A proline closes the chain of the target, a DUF2007 domain-containing protein from Actinomycetes, and every CDR loop of the starting nanobody reached toward it. The rest of the site ran across a leucine-rich helical face to a β-strand.

Target sequence: MDVVSVAVVNSRTEADLIAGLLRSHGLKVGVSADDAGGQEPQLQLQGVHVLVAATDEAVARRILAQP

Starting nanobody: EVQLVESGGGLVQPGGSLRLSCAASGFTDDNYYDYWVRQAPGKGLEWVATISSRSGNTYYVDSVKGRFTISRDNAKKSLYLQMNSLRAEDTAVYYCARLAGPTIIGGILQVEDYYRGQGTLVTVSS

Structure prediction before any mutation:
């Protein structure tokens, strides 16, 4: 299953808050630590990522755009 | 100076109720997510509930659905957690938290600041 990052924050605690919001909408959500997997060489490697299935990317972004 | 200050914790019997309050002061941004989180002895932080600042939609972890209610009073700048039908496993330090200034850059959400209060202890003892 392909995953995409929809948020990056400075701590696991912040990531868990965002993940909780997305999970409450029925999404499957992962949280990765700094440097998890080493997947991208760019600045997005900095911080803790909130991950969703690629098929949920648009829904996740819509939820996060409506604070 | 920005502050989140929790109150309302205490000792309660199983099946009882408690209302937690969180007073927010010094914040200038009206775009944020407010949360209640808790930490039981020897465990990590657990997300409990979220309320969005603009829509007012509420969201709960499954273990508290039907028992806990998150709410806001925007005039008083206060966040509340009404806890009913309390169980021993609800024993924890409860914190209110705010993710302030959410911004989406390149499809990825970032936040300007994270704030958490000092916590208020809820003990549910049989």
């Amino acid at each position: 299953m392909d995953v995409v990052s929809v948020a990056v924050v400075n701590s696991r605690t912040e990531a868990d808050l965002i993940a909780g919001l997305l999970r409450s909408h029925g999404l499957k959500v992962g949280v990765s630590a700094d440097d998890a997997g080493g997947q991208e060489p760019q600045l997005q490697l900095q911080g803790v990522h909130v991950l969703v299935a690629a098929t949920d990317e648009a829904v996740a972004r819509r939820i996060l755009a409506q604070p | 100076e920005v502050q989140l200050v929790e109150s309302g914790g205490g000792l309660v019997q199983p099946g009882g109720s408690l209302r937690l309050s969180c007073a927010a002061s010094g914040f200038t941004d009206d775009n944020y997510y407010d949360y209640w989180v808790r930490q039981a002895p020897g465990k990590g932080l657990e997300w409990v509930a979220t309320i969005s600042s603009r829509s007012g939609n509420t969201y709960y972890v499954d273990s508290v659905k039907g028992r806990f209610t998150i709410s806001r009073d925007n005039a008083k700048k206060s966040l509340y957690l009404q806890m009913n039908s309390l169980r021993a496993e609800d024993t924890a330090v409860y914190y209110c938290a705010r993710l302030a200034g959410p911004t989406i850059i390149g499809g990825i959400l970032q936040v300007e600041d994270y704030y958490r209060g000092q916590g208020t202890l809820v003990t549910v003892s049989s």

All structures and effects described here came from computer prediction, and none was measured. Numbering is sequential along each chain rather than by an antibody scheme, and every substitution was in the binder.

## Mutant 1: Ser55→Val

Basically, Ser55→Val pushed predicted binding nowhere. This CDR2 serine only grazed the target's terminal Pro67, and valine did the same, so the extra hydrophobic surface apparently found little to cover. The starting design remained the current lead.

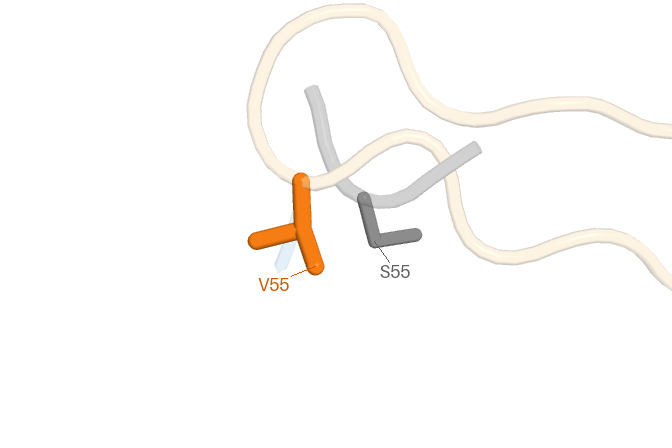
Ser55→Val, with the old side chain in gray and the new in orange; target residues, blue in the close-ups, are too distant to appear here. Each close-up shows one of several predicted models, with close polar atoms joined by dashes; a bond that most other predictions lack is treated as absent in the text.

## Mutant 2: Ile108→His

The Ile108→His variant was predicted to bind less avidly than the current lead and was dropped. In CDR3, isoleucine had lain along Val6, Ala7 and Val8 of the target's strand. Histidine could not be placed reliably, but a polar ring is plausibly a poor partner for such a nonpolar stretch.

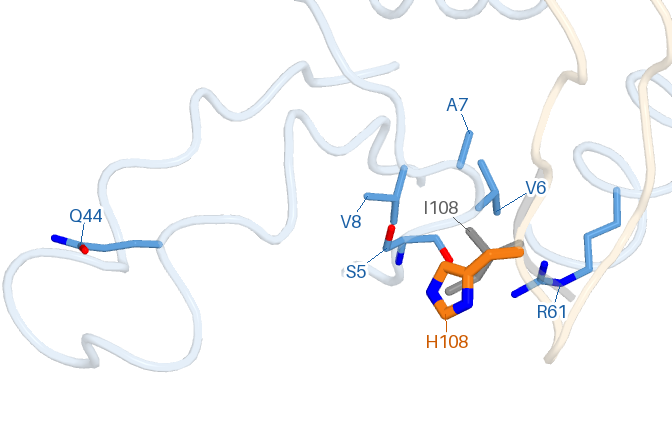
Ile108→His, with target residues Ser5, Val6, Ala7, Val8, Gln44 and Arg61.

## Mutant 3: Tyr35→Ile

The computed outcome of Tyr35→Ile was a less stable complex, so tyrosine stayed. Its ring, in CDR1, had rested against the target's helical Leu17. The mutant gave no trustworthy structure, though the shorter, β-branched isoleucine may have been the wrong shape to preserve that contact.

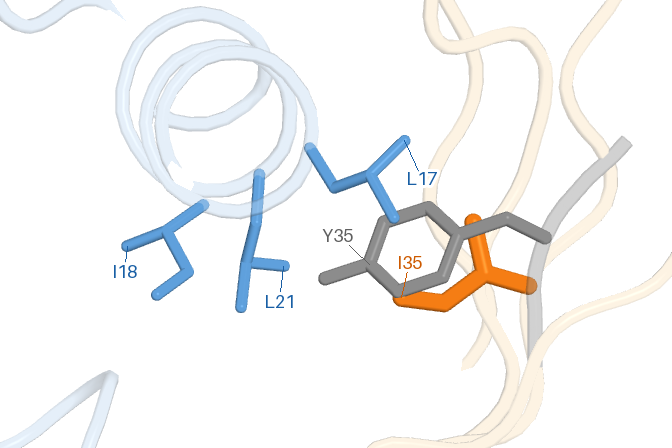
Tyr35→Ile, with target residues Leu17, Ile18 and Leu21.

## Mutant 4: Leu99→Phe

Following Leu99→Phe, the target was expected to be bound worse than by the current lead. The CDR3 leucine, which was retained, had fitted against Glu14, Leu17 and Ile18 on the target's helix. Phenylalanine is also hydrophobic, so bulk or shape was the likelier problem, although its placement was uncertain.

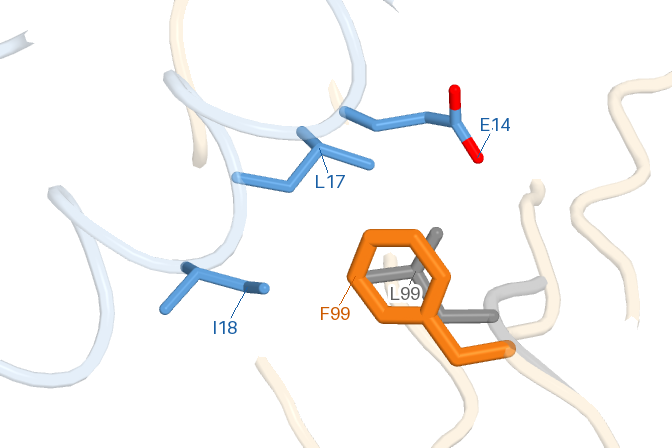
Leu99→Phe, with target residues Glu14, Leu17 and Ile18.

## Mutant 5: Tyr59→Leu and Val111→Tyr

Together, Tyr59→Leu and Val111→Tyr pushed predicted binding sharply downward, and neither was kept. Tyr59 in CDR2 had covered the target's Leu21 and His25, while Val111 in CDR3 had only brushed the target's Val9 and Glu14. One substitution removed a ring from an established contact and the other added one at the margin. With no dependable structure, this mutant alone could not apportion the loss.

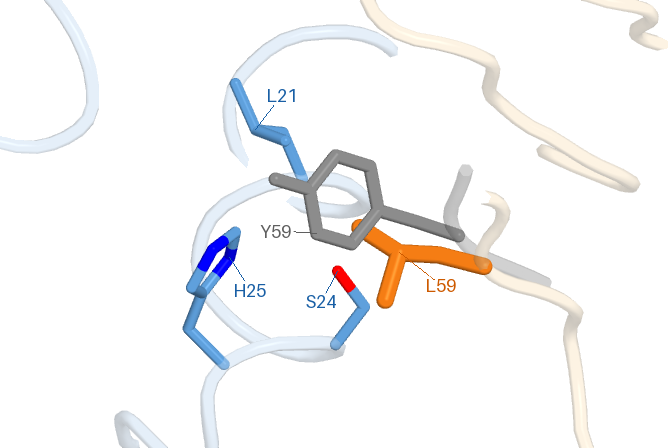
Tyr59→Leu, with target residues Leu21, Ser24 and His25.

## Mutant 6: Asn31→Tyr

The Asn31→Tyr variant was predicted to bind about as well as the current lead and was not adopted. Both side chains at this CDR1 position leaned on the target's Pro67. Aromatic rings often pair well with proline, but here the ring brought no evident benefit.

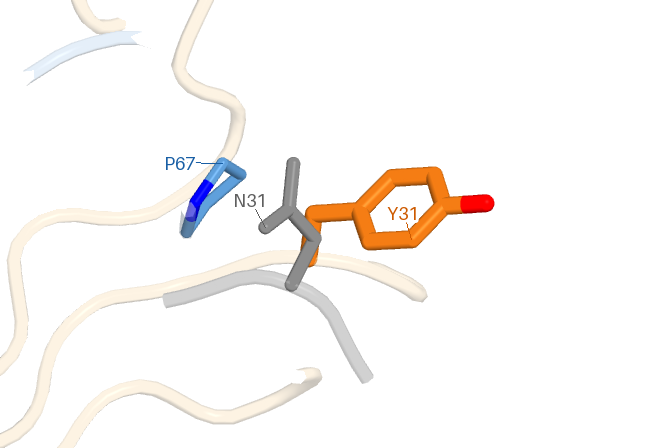
Asn31→Tyr, with target residue Pro67.

## Mutant 7: Tyr59→Leu

On its own, Tyr59→Leu destabilized the modelled complex and was discarded. Leucine's position was unresolved, but it probably could not span the target's Leu21 and His25 as the broad tyrosine ring had. The loss was smaller than in the double mutant, suggesting that Val111→Tyr had done additional harm there.

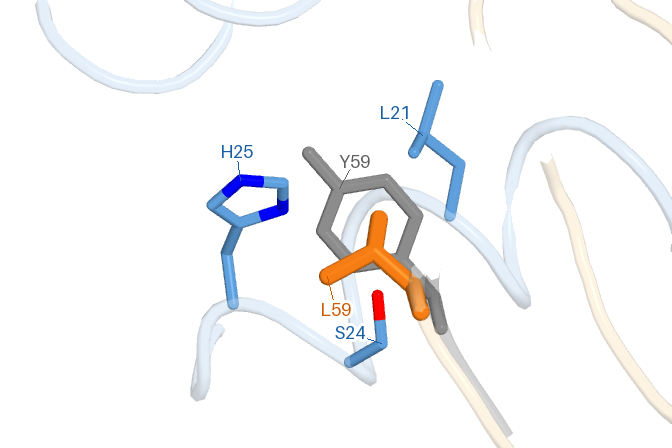
Tyr59→Leu, with target residues Leu21, Ser24 and His25.

## Mutant 8: Tyr35→Phe

Following Tyr35→Phe, the target was expected to be bound better, and this mutant became the current lead. The ring still met the target's Leu17, and nearby the binder's Tyr33 gained a hydrogen bond to the backbone of target Ile63. Phenylalanine is tyrosine without the hydroxyl, a group that is costly to bury without a partner. Removing it probably suited this greasy patch while preserving a reach that isoleucine had lacked.

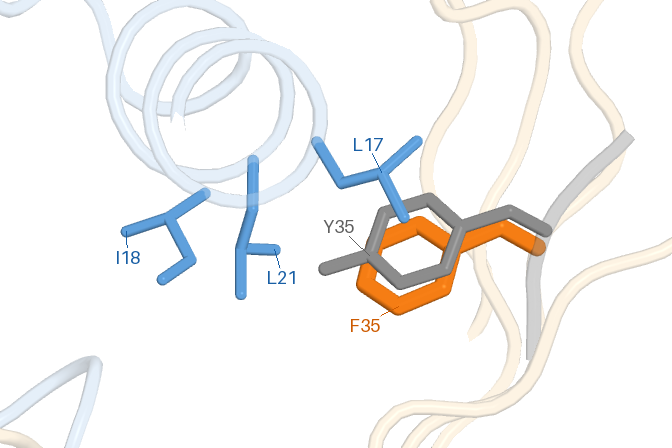
Tyr35→Phe, with target residues Leu17, Ile18 and Leu21.

## Mutant 9: Leu99→Glu

Leu99→Glu drove predicted binding steeply downward and was rejected. No reliable arrangement emerged, but leucine's former surroundings suggested a reason. A carboxylate there would have sat against the target's nonpolar Leu17 and Ile18 and near the like charge of its Glu14, giving up water for little in return.

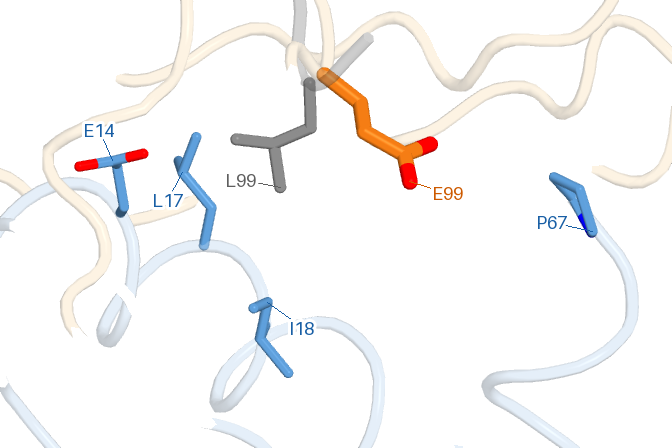
Leu99→Glu laid onto the earlier design's pose, with target residues Glu14, Leu17, Ile18 and Pro67.

## Mutant 10: Ser52→Thr

The Ser52→Thr variant was predicted to bind more avidly, and it became the current lead, carrying Phe35 with it. Serine and threonine both touched the target's Pro67 from CDR2. Threonine keeps the hydroxyl and adds a methyl group, which may have made that fit snugger, though no new contact explained the gain. The hydrogen bond from binder Tyr33 to target Ile63 disappeared, so it was apparently dispensable.

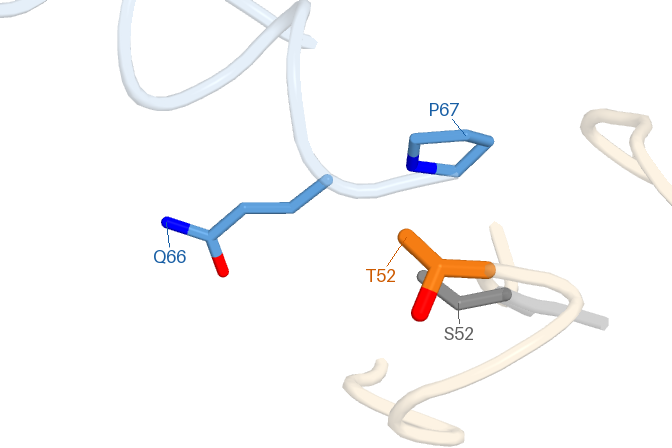
Ser52→Thr, with target residues Gln66 and Pro67.

## Mutant 11: Phe35→Tyr

The computed outcome of the reversion Phe35→Tyr was a less stable complex, so phenylalanine stayed. Contact with the target's Leu17 persisted, but the binder's Tyr33 and Thr50 both lost their hold on target Leu21. The restored hydroxyl seemed to disturb neighboring packing. Phenylalanine had now been favored over tyrosine with either serine or threonine at binder position 52.

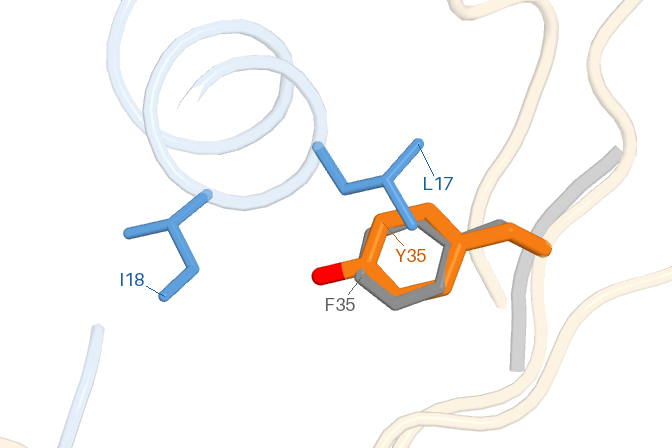
Phe35→Tyr, with target residues Leu17 and Ile18.

## Mutant 12: Ile108→Leu

Following Ile108→Leu, the target was expected to be bound about as well as by the current lead, which stood. Both isomers lay along the target's strand from Ser5 to Val8, and the binder's Gln110 also settled against that valine in the mutant. Set beside the histidine result, this suggested that aliphatic character mattered more here than exact branching.

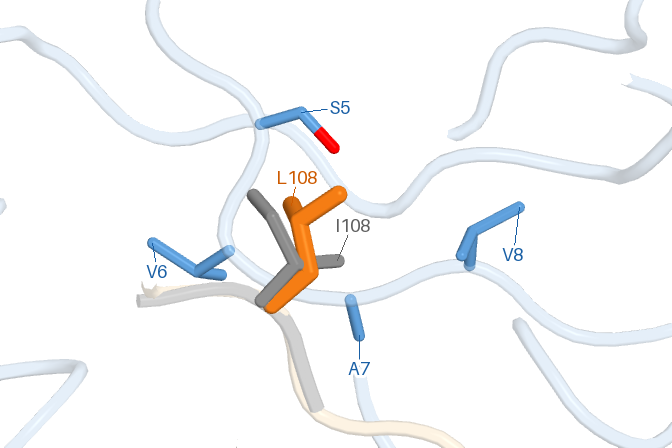
Ile108→Leu, with target residues Ser5, Val6, Ala7 and Val8.

## Mutant 13: Tyr114→Phe

Basically, Tyr114→Phe left predicted binding where it was, and it was not carried forward. Either ring in this CDR3 position covered the target's Thr13, Glu14 and Leu17, although binder Leu99 slipped off target Leu17 in the mutant. Unlike the hydroxyl at binder position 35, this one appeared to matter little either way.

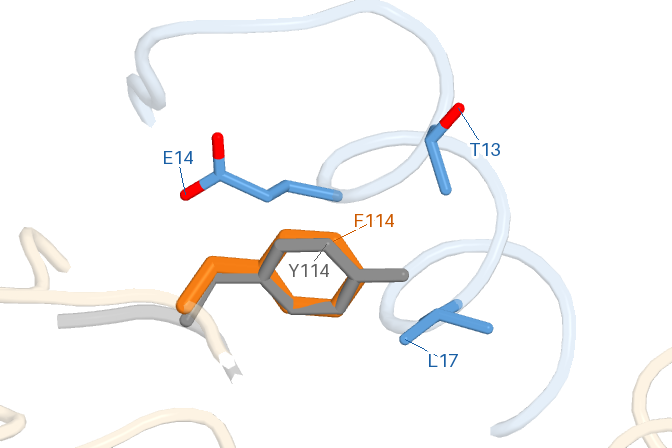
Tyr114→Phe, with target residues Thr13, Glu14 and Leu17.

## Mutant 14: Leu99→Phe

The Leu99→Phe variant, now made alongside Phe35 and Thr52, was again predicted to bind less avidly and was dropped. Phenylalanine kept leucine's target partners, Glu14, Leu17 and Ile18, but contacts shifted elsewhere. The binder's Val37, Gln110 and Val111 picked up target Leu17, Val8 and Val9, respectively, while its Thr50, Leu109 and Tyr114 let go of target Leu21, Ile18 and Thr13. The larger ring seemed to fit only by unsettling other packing, and the new contacts did not compensate.

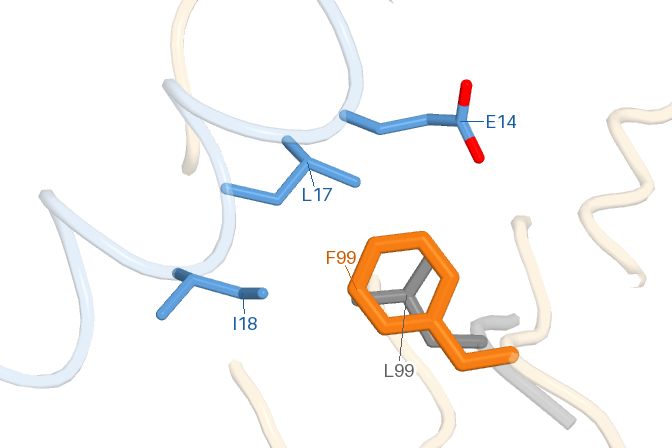
Leu99→Phe, with target residues Glu14, Leu17 and Ile18.

## Mutant 15: Gln110→Tyr

Gln110→Tyr left the stability of the modelled complex essentially unchanged, and the current lead stood. Glutamine in CDR3 had only skimmed the target's Val8, whereas tyrosine made fuller contact. That this earned nothing suggested a peripheral position.

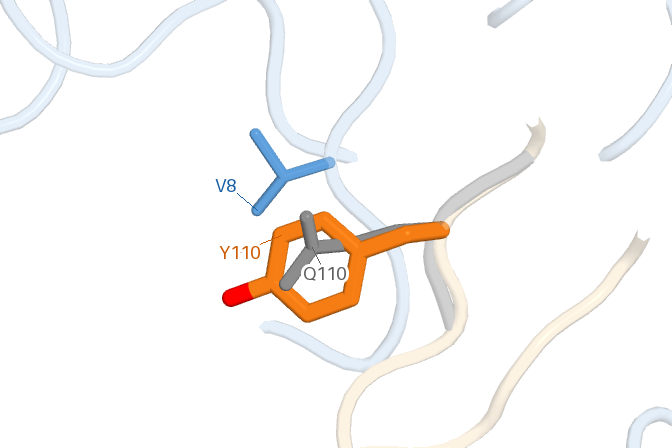
Gln110→Tyr, with target residue Val8.

## Mutant 16: Leu109→Ile

Following Leu109→Ile, the target was expected to be bound far worse, so leucine was retained. This CDR3 residue had formed backbone-to-backbone hydrogen bonds with the target's Val6 and Val8, while its side chain nestled among target Ala7, Ile18 and Leu64, bridging strand and helices.

Isoleucine kept the hydrogen bonds but lost target Ile18, and binder Tyr33 came away from target Leu21. The binder's Val111 gained a backbone hydrogen bond with target Val8 and contact with Val9 beside it, without rescuing the result. Moving the branch closer to the backbone probably spoiled a close fit, in contrast to binder position 108, where either isomer had served.

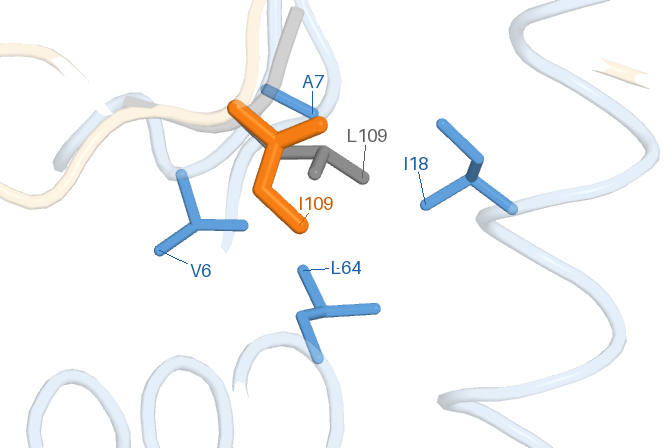
Leu109→Ile, with target residues Val6, Ala7, Ile18 and Leu64.

## Mutant 17: Tyr33→Trp and Phe35→Leu

Together, Tyr33→Trp and Phe35→Leu pushed predicted binding upward, and both CDR1 substitutions were kept. Tyr33 had touched the target's Leu21 and Pro67 and hydrogen-bonded to the backbone of its Leu64. Tryptophan gave up that bond and the proline, lying instead against both leucines. Binder Leu35 maintained the contact with target Leu17.

Elsewhere, the binder's Val37 reached target Leu17, its Thr52 hydrogen-bonded to the backbone of target Pro67, and its Ser55 closed onto that proline. Binder Thr50 lost target Leu21, and binder Leu99 lost target Leu17 and Ile18. The smaller residue at 35 may have complemented the larger ring at 33, but neither was tested alone, so the credit belonged to the pair.

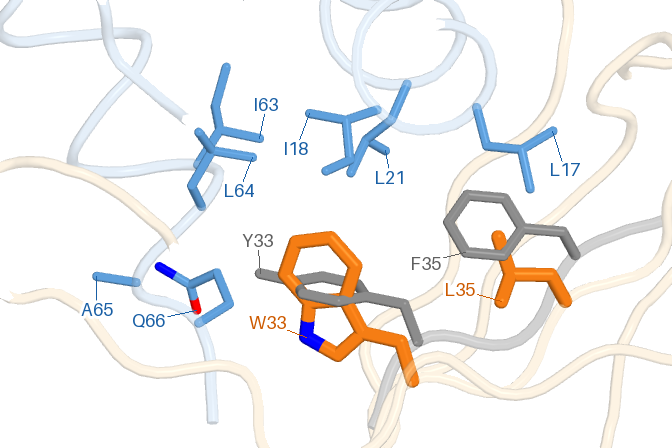
Tyr33→Trp and Phe35→Leu, with target residues including Leu17, Ile18, Leu21, Ile63 and Leu64.

## The resulting design

That double mutant was the best design overall. It differed from the start by Tyr33→Trp, Tyr35→Leu and Ser52→Thr, and was predicted to bind far better, with a confidently modelled interface.

Final nanobody: EVQLVESGGGLVQPGGSLRLSCAASGFTDDNYWDLWVRQAPGKGLEWVATITSRSGNTYYVDSVKGRFTISRDNAKKSLYLQMNSLRAEDTAVYYCARLAGPTIIGGILQVEDYYRGQGTLVTVSS

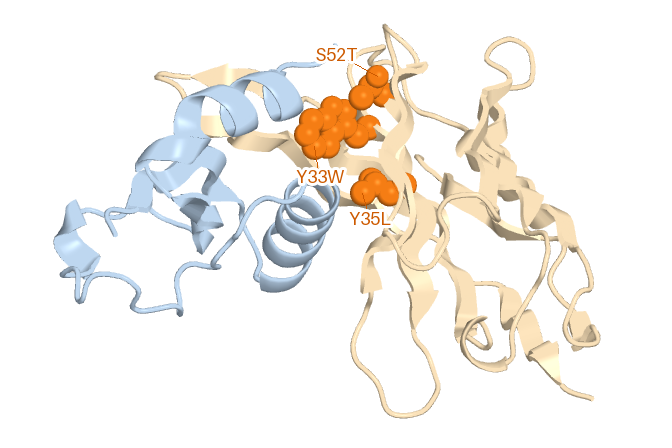
The whole final complex, with the target in pale blue, the binder in pale orange and the side chains that differ from the start as orange spheres.

The predictions favored a binder that covered the target's Leu17, Ile18, Leu21 and Leu64 with well-fitted hydrophobic side chains. At binder position 35, that meant phenylalanine or, better, leucine paired with Trp33. Leucine was preferred at 99 and tyrosine at 59, and either tyrosine or phenylalanine served at 114. The framework's Val37 and Trp47 also met the helical face but were never varied. Along the target's strand, the predictions favored an aliphatic residue at binder position 108 and, above all, leucine at 109 with its backbone paired to the strand. Beside the target's Pro67, they preferred threonine to serine at binder position 52.

The binder substitutions to avoid, by these predictions, were glutamate or phenylalanine at 99, isoleucine at 109, tyrosine or isoleucine at 35, histidine at 108, and leucine at 59, especially with tyrosine at 111. Larger side chains at 31, 55 and 110 brought no computed gain, so fit at the central contacts appeared to count for more than added surface at the edges.